# Mutating a minibinder against chemotaxis protein CheW

The target is chemotaxis protein CheW from Alteromonadaceae.

Target sequence: MSESEELDELKEEEATSEWLSFALGESSYAVDILRVKEIRTWEKMARIPNSQPFILGLINLRGAIVPIIDLRLRFGLEQRERDRETVVLVMTVMTEDGEKTMGIMVDNICDAVKLTEDDIKSAEKFDLAIAERFVHGITDIRGAMAVLLNIDSVLDTIDF

Starting binder sequence: MSKKEKEKAIKRIIRKIEVMDWLIDLFLKRLKDGGEDDEKTQKKLNRAIESLKELIKEMKKLLQ

Predicted structure:
């Protein structure tokens, strides 16, 4: 195999990424699947006194204390009642203080999808409901636009 | 591929397989509970199973 062919194979392998898509209302979002540690059904929890309004509470996950964030409230969207489709995605988040575990509550889980770099469009050309710094890119999943999140940016201000 | 790079690739594939396992469990539970969205849930389940099959192929190729 020539050096050029080896480089092309490496670039193609590095050019794919996998994303877990989910819904907030009528809108689709996604996070890097490698950041997902666990998927749980919603469970009621006690609110933390004096916490940021989008922090729903804490859970004990195998000895680790994990804050759960209402992603609708984090994005300034209308809150909605939980139902049987509501899930919590337990995520690895990279912060200035290192790796942390946090959960995000979402309306419903949709798909895992594999994307190439060509599948991902820059956020600059889109009028988005959320801040551009939260967006890794834009893609189409089965005919619907989905916002690929930069989860580290979305959760960088969590103080618990 | 170096031994360390191969180990990292294996760990990433295992991570993805674990996510597929959780999705499959979730969708199977929803199908057992039943509901108006069973057809949509079945499609999601089928896609998760296909993703798992592809991850297993990737693992076999990596391990030879």
């Amino acid at each position: 195999m020539s050096e050029s062919e080896e480089l092309d194979e490496l670039k193609e392998e590095e050019a794919t990424s996998e994303w877990l898509s989910f819904a907030l209302g009528e809108s689709s979002y996604a996070v890097d699947i490698l950041r997902v540690k666990e998927i749980r059904t919603w469970e009621k929890m006690a609110r933390i006194p004096n916490s940021q309004p989008f922090i729903l509470g804490l859970i004990n996950l195998r000895g680790a204390i994990v804050p759960i964030i209402d992603l609708r409230l984090r994005f300034g969207l209308e809150q909605r009642e939980r139902d049987r489709e509501t899930v919590v995605l337990v995520m690895t988040v990279m912060t200035e203080d290192g790796e942390k575990t946090m959960g995000i509550m979402v309306d419903n889980i949709c798909d895992a999808v594999k994307l190439t770099e060509d599948d991902i469009k820059s956020a600059e050309k889109f009028d988005l409901a959320i801040a551009e710094r939260f967006v890794h890119g834009i893609t189409d999943i089965r005919g619907a636009m989905a916002v690929l999140l930069n989860i580290d940016s979305v959760l960088d201000t969590i103080d618990f | 591929m170096s031994k360390k790079e191969k180990e990292k690739a294996i760990k990433r594939i295992i991570r993805k397989i674990e996510v597929m396992d959780w999705l499959i469990d979730l969708f199977l539970k929803r199908l057992k509970d039943g509901g108006e969205d069973d057809e949509k849930t079945q499609k999601k389940l089928n896609r998760a199973i296909e993703s798992l099959k592809e991850l297993i192929k990737e693992m076999k190729k990596l391990l030879q």

All structures and outcomes here are computational predictions, not measurements.

## K16R

The K16R mutant is predicted to bind less well than the current lead, the starting design. K16, on the binder's first helix, forms a salt bridge with target E18 and packs against target L34. Arginine keeps the bridge but loses L34 and nears target K114, where like charges may repel.

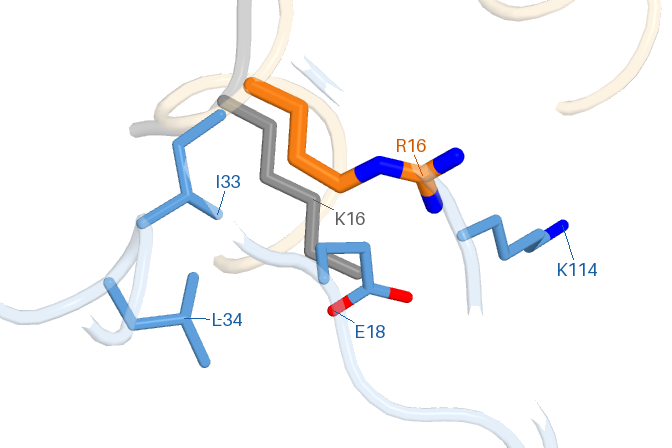
K16R near target E18, L34 and K114, with the old side chain gray, the new one orange and target residues blue. These views use one predicted model apiece and draw its polar contacts as dashes; the discussion ignores those that don't recur across predictions.

## K16R and M20Y

With K16R and M20Y together, the binder is expected to engage CheW about as tightly as the lead, which stays. M20, one turn further along, touches only target A112. Tyrosine adds packing against target E18 and I33 and a hydrogen bond to E18. These gains may offset the cost of R16, although binder L23 and F27 lose target I109.

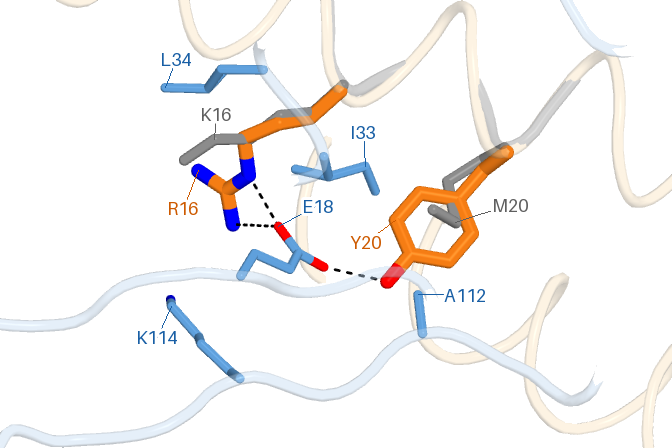
K16R and M20Y with target E18, I33 and A112.

## K16R and V19T

Pairing K16R with V19T brings a large loss in predicted binding. Threonine keeps V19's contacts with target I33 and V36 but replaces a methyl with a hydroxyl. Since K16R alone costs less, a polar group probably suits this hydrophobic patch poorly.

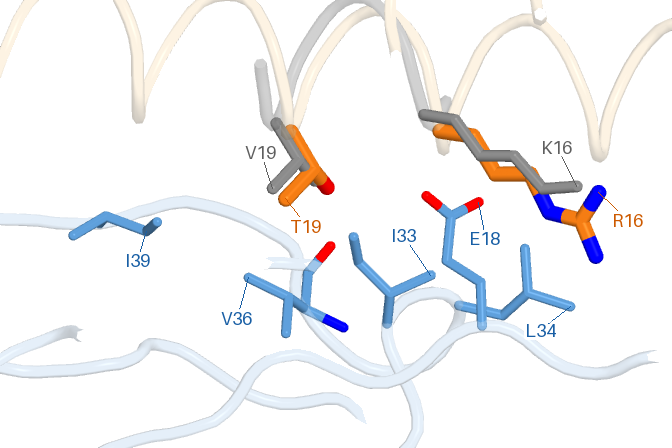
K16R and V19T with target E18, I33 and V36.

## R12K

R12K makes about as good a predicted binder as the lead and is not kept. Both side chains lie against target L34, suggesting that their shared hydrocarbon stem is enough here.

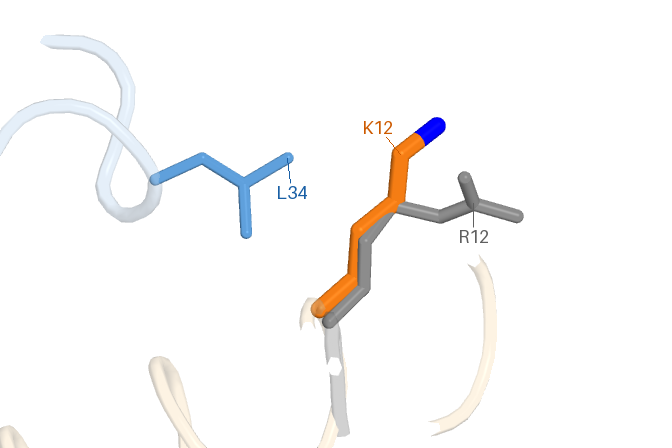
R12K beside target L34.

## L23Q

L23Q sharply reduces modelled binding. L23, in the middle of the binder's first helix, packs against target L20, I39 and I109. Glutamine retains only I109, and its polar amide is probably a poor match for this hydrophobic cluster.

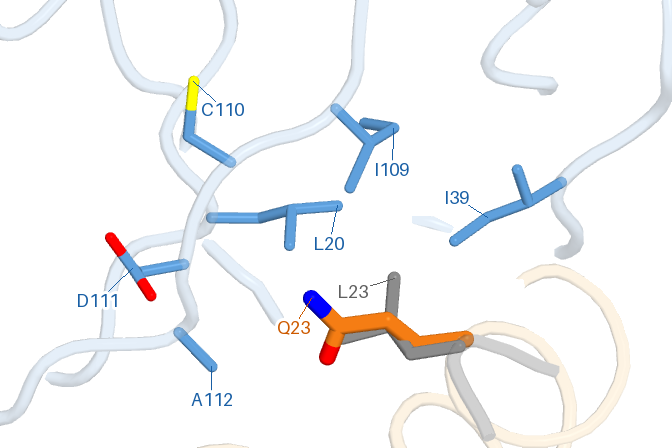
L23Q among target L20, I39 and I109.

## L26F and F27I

Computationally, the binder carrying L26F and F27I compares very unfavorably with the lead. F26 packs against target T41 and V87, which leucine only grazes. However, I27 loses the ring's contact with target I109, and binder L23 loses target L20. The added packing does not appear to compensate.

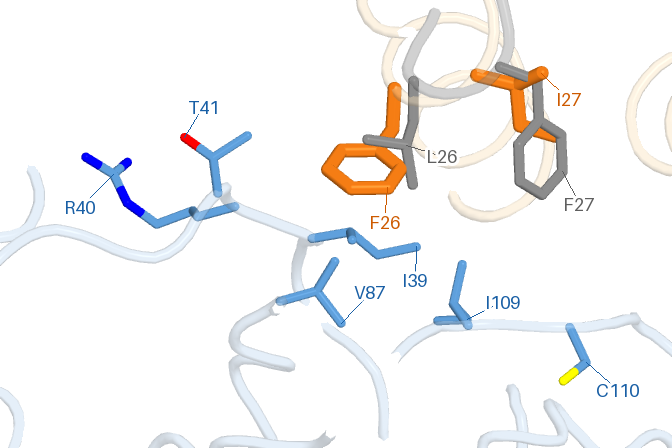
L26F and F27I with target T41, V87 and I109.

## R12Y and R30Q

The R12Y and R30Q mutant is predicted to engage CheW less tightly than the lead. Y12 still rests on target L34. R30, late in the first helix, hydrogen-bonds to target N108 and the E85 backbone, and the shorter glutamine makes neither bond. That is a plausible cause, though the mutations are not tested separately.

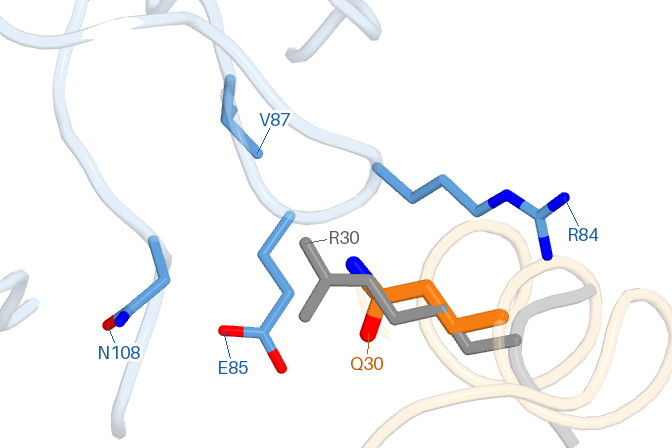
R30Q near target R84, E85 and N108.

## F27I

F27I alone brings a loss in computed binding. Isoleucine makes no steady target contact, and neighboring binder L23 loses target L20 and I39, so the ring may support the surrounding packing. The penalty is smaller than with L26F included, suggesting that F26 adds its own cost.

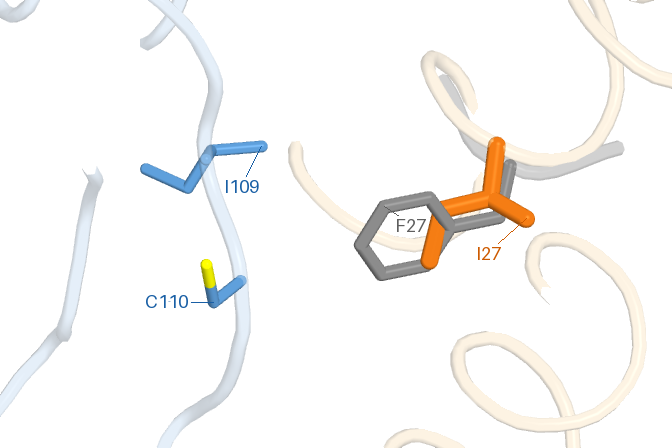
F27I beside target I109 and C110.

## W22V and E58Y

Combining W22V and E58Y gives a far worse predicted binder than the lead. W22 spreads across target strand residues K37, E38 and I39, whereas valine reaches only I39. On the second helix, Y58 trades a salt bridge with target K114 for contacts with target L10 and E13. Reduced strand coverage may explain the loss, but neither mutation is isolated.

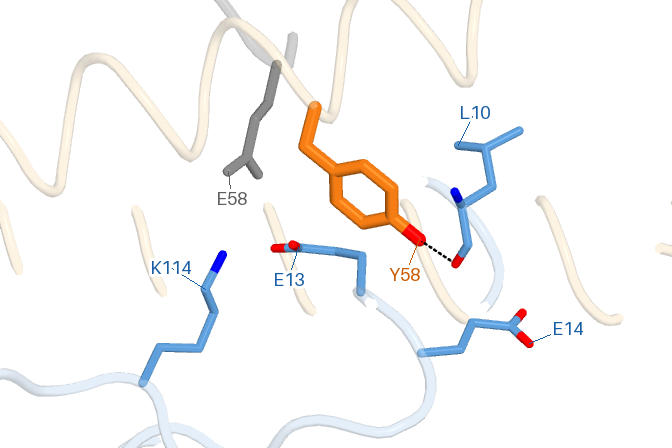
E58Y with target L10, E13 and K114.

## R15L and L26V

R15L with L26V reduces modelled binding. R15, on the first helix, hydrogen-bonds to the backbone of target V36 and K37. Leucine has no side-chain donor and keeps only the packing on target L34. V26 merely brushes target I39, so the missing hydrogen bonds are the likelier explanation.

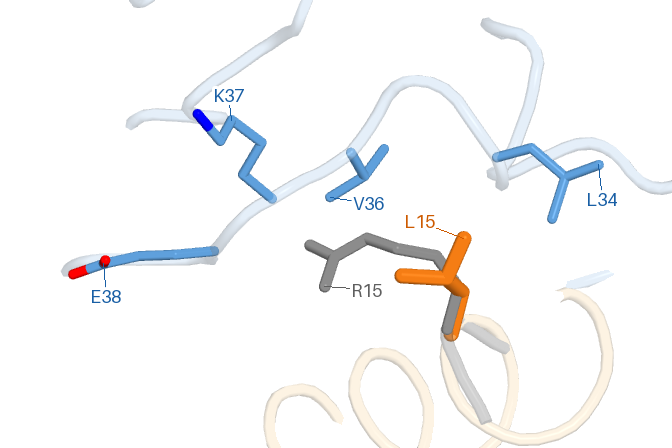
R15L near target L34, V36 and K37.

## M20L and K44Y

The binder carrying M20L and K44Y compares unfavorably with the lead in the predictions. Binder L20 all but loses target A112. On the second helix, Y44 still packs against target C110 but lacks lysine's hydrogen bond to the target I109 backbone. Either loss could matter.

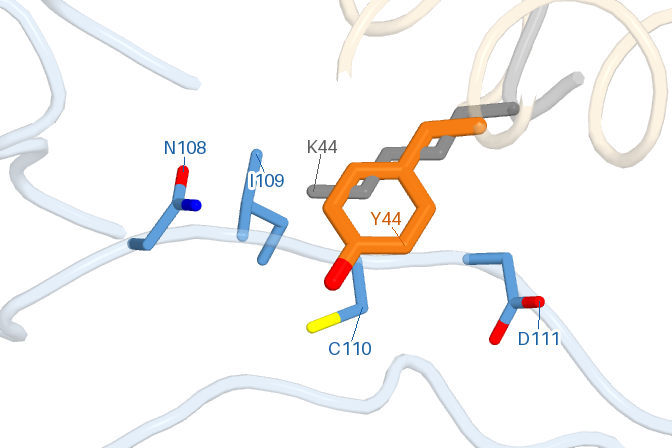
K44Y near target I109 and C110.

## L23K

The L23K mutant is expected to engage CheW far less tightly than the lead. No reliable bound arrangement emerges, so its contacts cannot be read. Burying a charge among target L20, I39 and I109 is presumably costly.

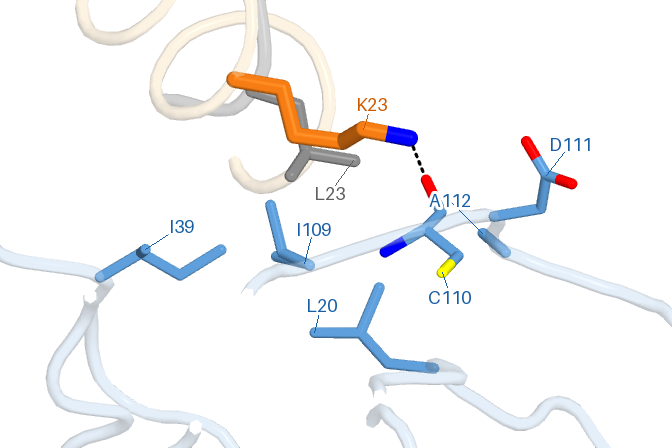
L23K with target L20, I39 and I109.

## V19I

V19I brings a loss in predicted binding. Isoleucine touches the same target residues, I33 and V36, while a hydrogen bond from binder R15 moves from the target K37 backbone to L34. The contacts do not clearly explain the result, though the site may have little room for an extra carbon.

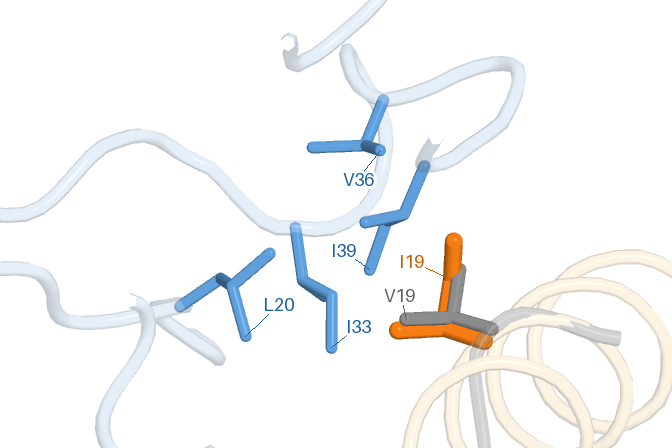
V19I beside target I33 and V36.

## K16T and L23F

K16T with L23F makes a far worse predicted binder, and the model cannot place it confidently. Threonine cannot form the salt bridge to target E18, and phenylalanine may be too bulky for the cluster around target I39. Their shares of the loss are unknown.

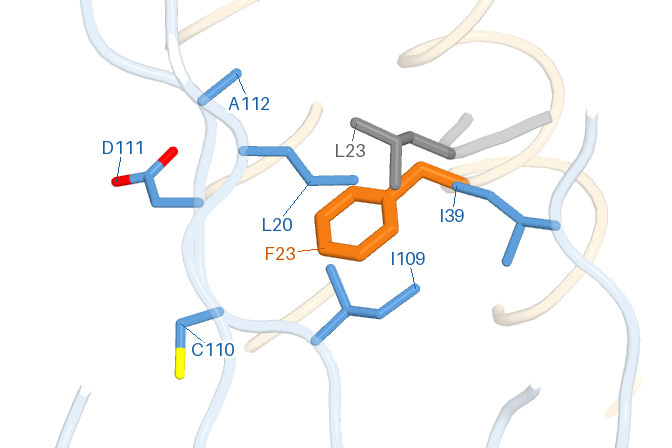
L23F with target L20, I39 and I109.

## E54R

E54R improves modelled binding and becomes the current lead. E54, on the second helix, makes no lasting target contact, whereas arginine forms a salt bridge with target E18. Reversing the charge beside this acidic surface apparently outweighs both the proximity of target K114 and the loss of binder R15's hydrogen bond to target K37.

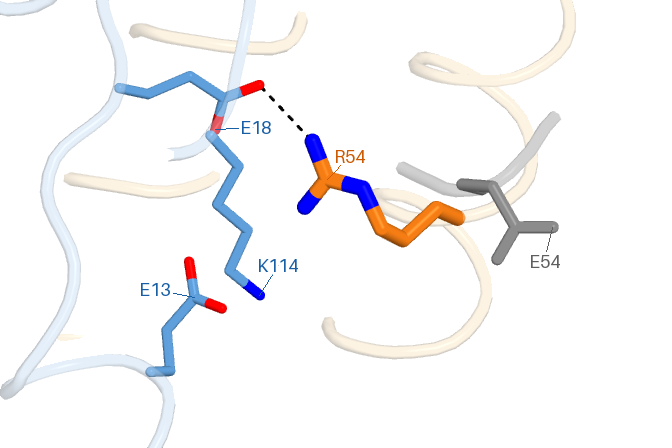
E54R near target E13, E18 and K114.

## R15H and E58V

Computationally, the binder carrying R15H and E58V compares favorably with the E54R lead, and both mutations are carried forward. In that lead, R15 only packs against target L34. Histidine adds hydrogen bonds to the backbone of target I33, L34 and V36.

V58 gives up the salt bridge with target K114 and packs against target E13, which also gains a salt bridge from binder R54. Better backbone bonding and one less negative charge near E13 could both contribute.

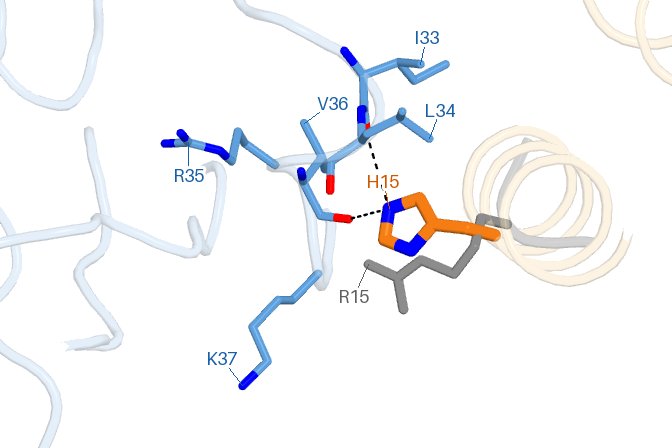
R15H with target I33, L34 and V36.

## W22I and F27V

The W22I and F27V mutant is predicted to engage CheW far less tightly than the new lead. I22 keeps target I39 but loses tryptophan's packing on target E38 and its hydrogen bond to the target K37 backbone. V27 loses target I109, and binder K16 loses its bridge to target E18. Shrinking both rings probably loosens the first helix's fit.

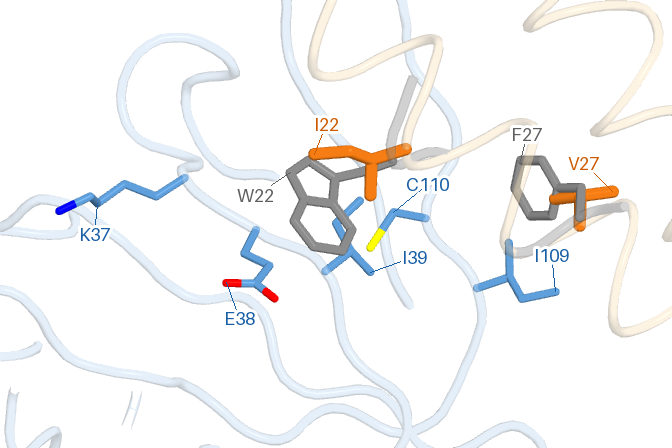
W22I and F27V with target K37, I39 and I109.

## K16Y and D37Y

K16Y with D37Y brings a loss in computed binding. Y16 preserves the packing but forfeits lysine's salt bridges, which now reach both target E13 and E18. In the binder's loop, Y37 removes a negative charge near target E85 but makes no steady contact. The lost bridges seem the likelier cause.

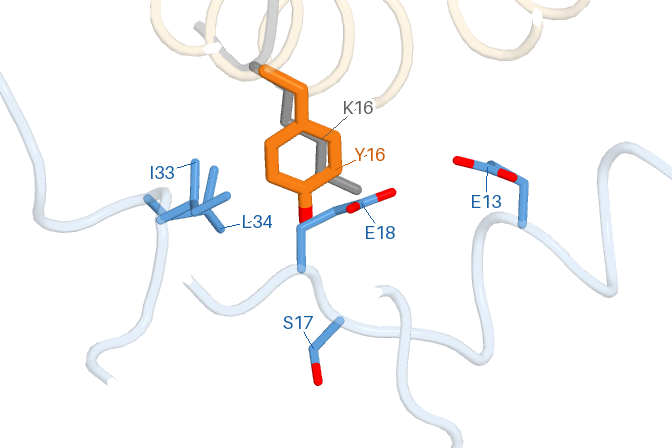
K16Y with target E13, E18 and L34.

## W22Q and D33E

W22Q with D33E gives about as good a predicted binder as the lead, and neither is kept. Q22 replaces tryptophan's contacts with a hydrogen bond to the target I39 backbone, while E33, at the end of the first helix, just grazes target R84. Binder L23, L26 and F27 all lose target I109, and the contacts do not explain why this is tolerated. Unlike valine or isoleucine, glutamine can hydrogen-bond to the strand, which may help.

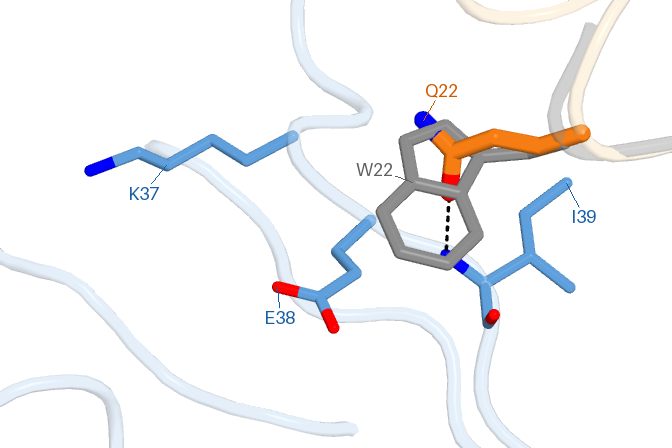
W22Q beside target K37, E38 and I39.

## The final design

The best design carries R15H, E54R and E58V. It is predicted to bind far better than the start, with a confidently modelled interface.

Final binder sequence: MSKKEKEKAIKRIIHKIEVMDWLIDLFLKRLKDGGEDDEKTQKKLNRAIESLKRLIKVMKKLLQ

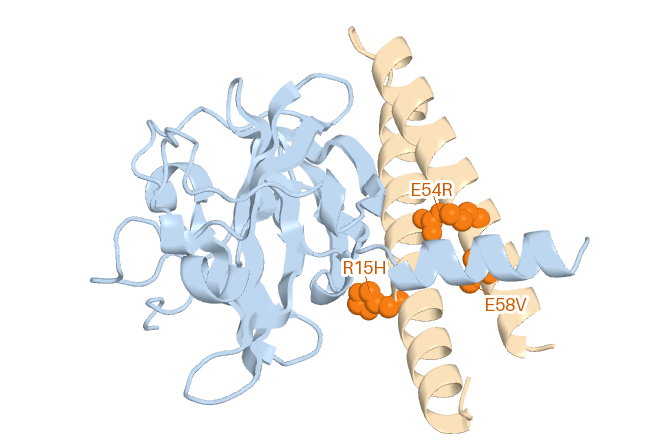
The final complex, with the target pale blue, the binder pale orange and side chains that differ from the start as orange spheres.

## What CheW wants from a binder

The predictions favor closely fitted hydrophobic side chains along the first helix: V19 against target I33 and V36, L23 among target L20, I39 and I109, and F27 beside them. They disfavor polar residues at binder positions 19 and 23, extra bulk at 19, and β-branched replacements at 27.

Around this core, they favor hydrogen-bond donors facing the target's backbone: histidine at binder position 15, tryptophan or perhaps glutamine at 22, R30 and K44. This evidence comes from paired mutations and is less certain.

Toward target E13 and E18, the predictions favor positive charge, with lysine preferred over arginine at binder position 16 and arginine at 54. Valine fits alongside them at 58. Mutants that strip the charge from position 16 or place small hydrophobic residues at 22 fare worse and are best avoided.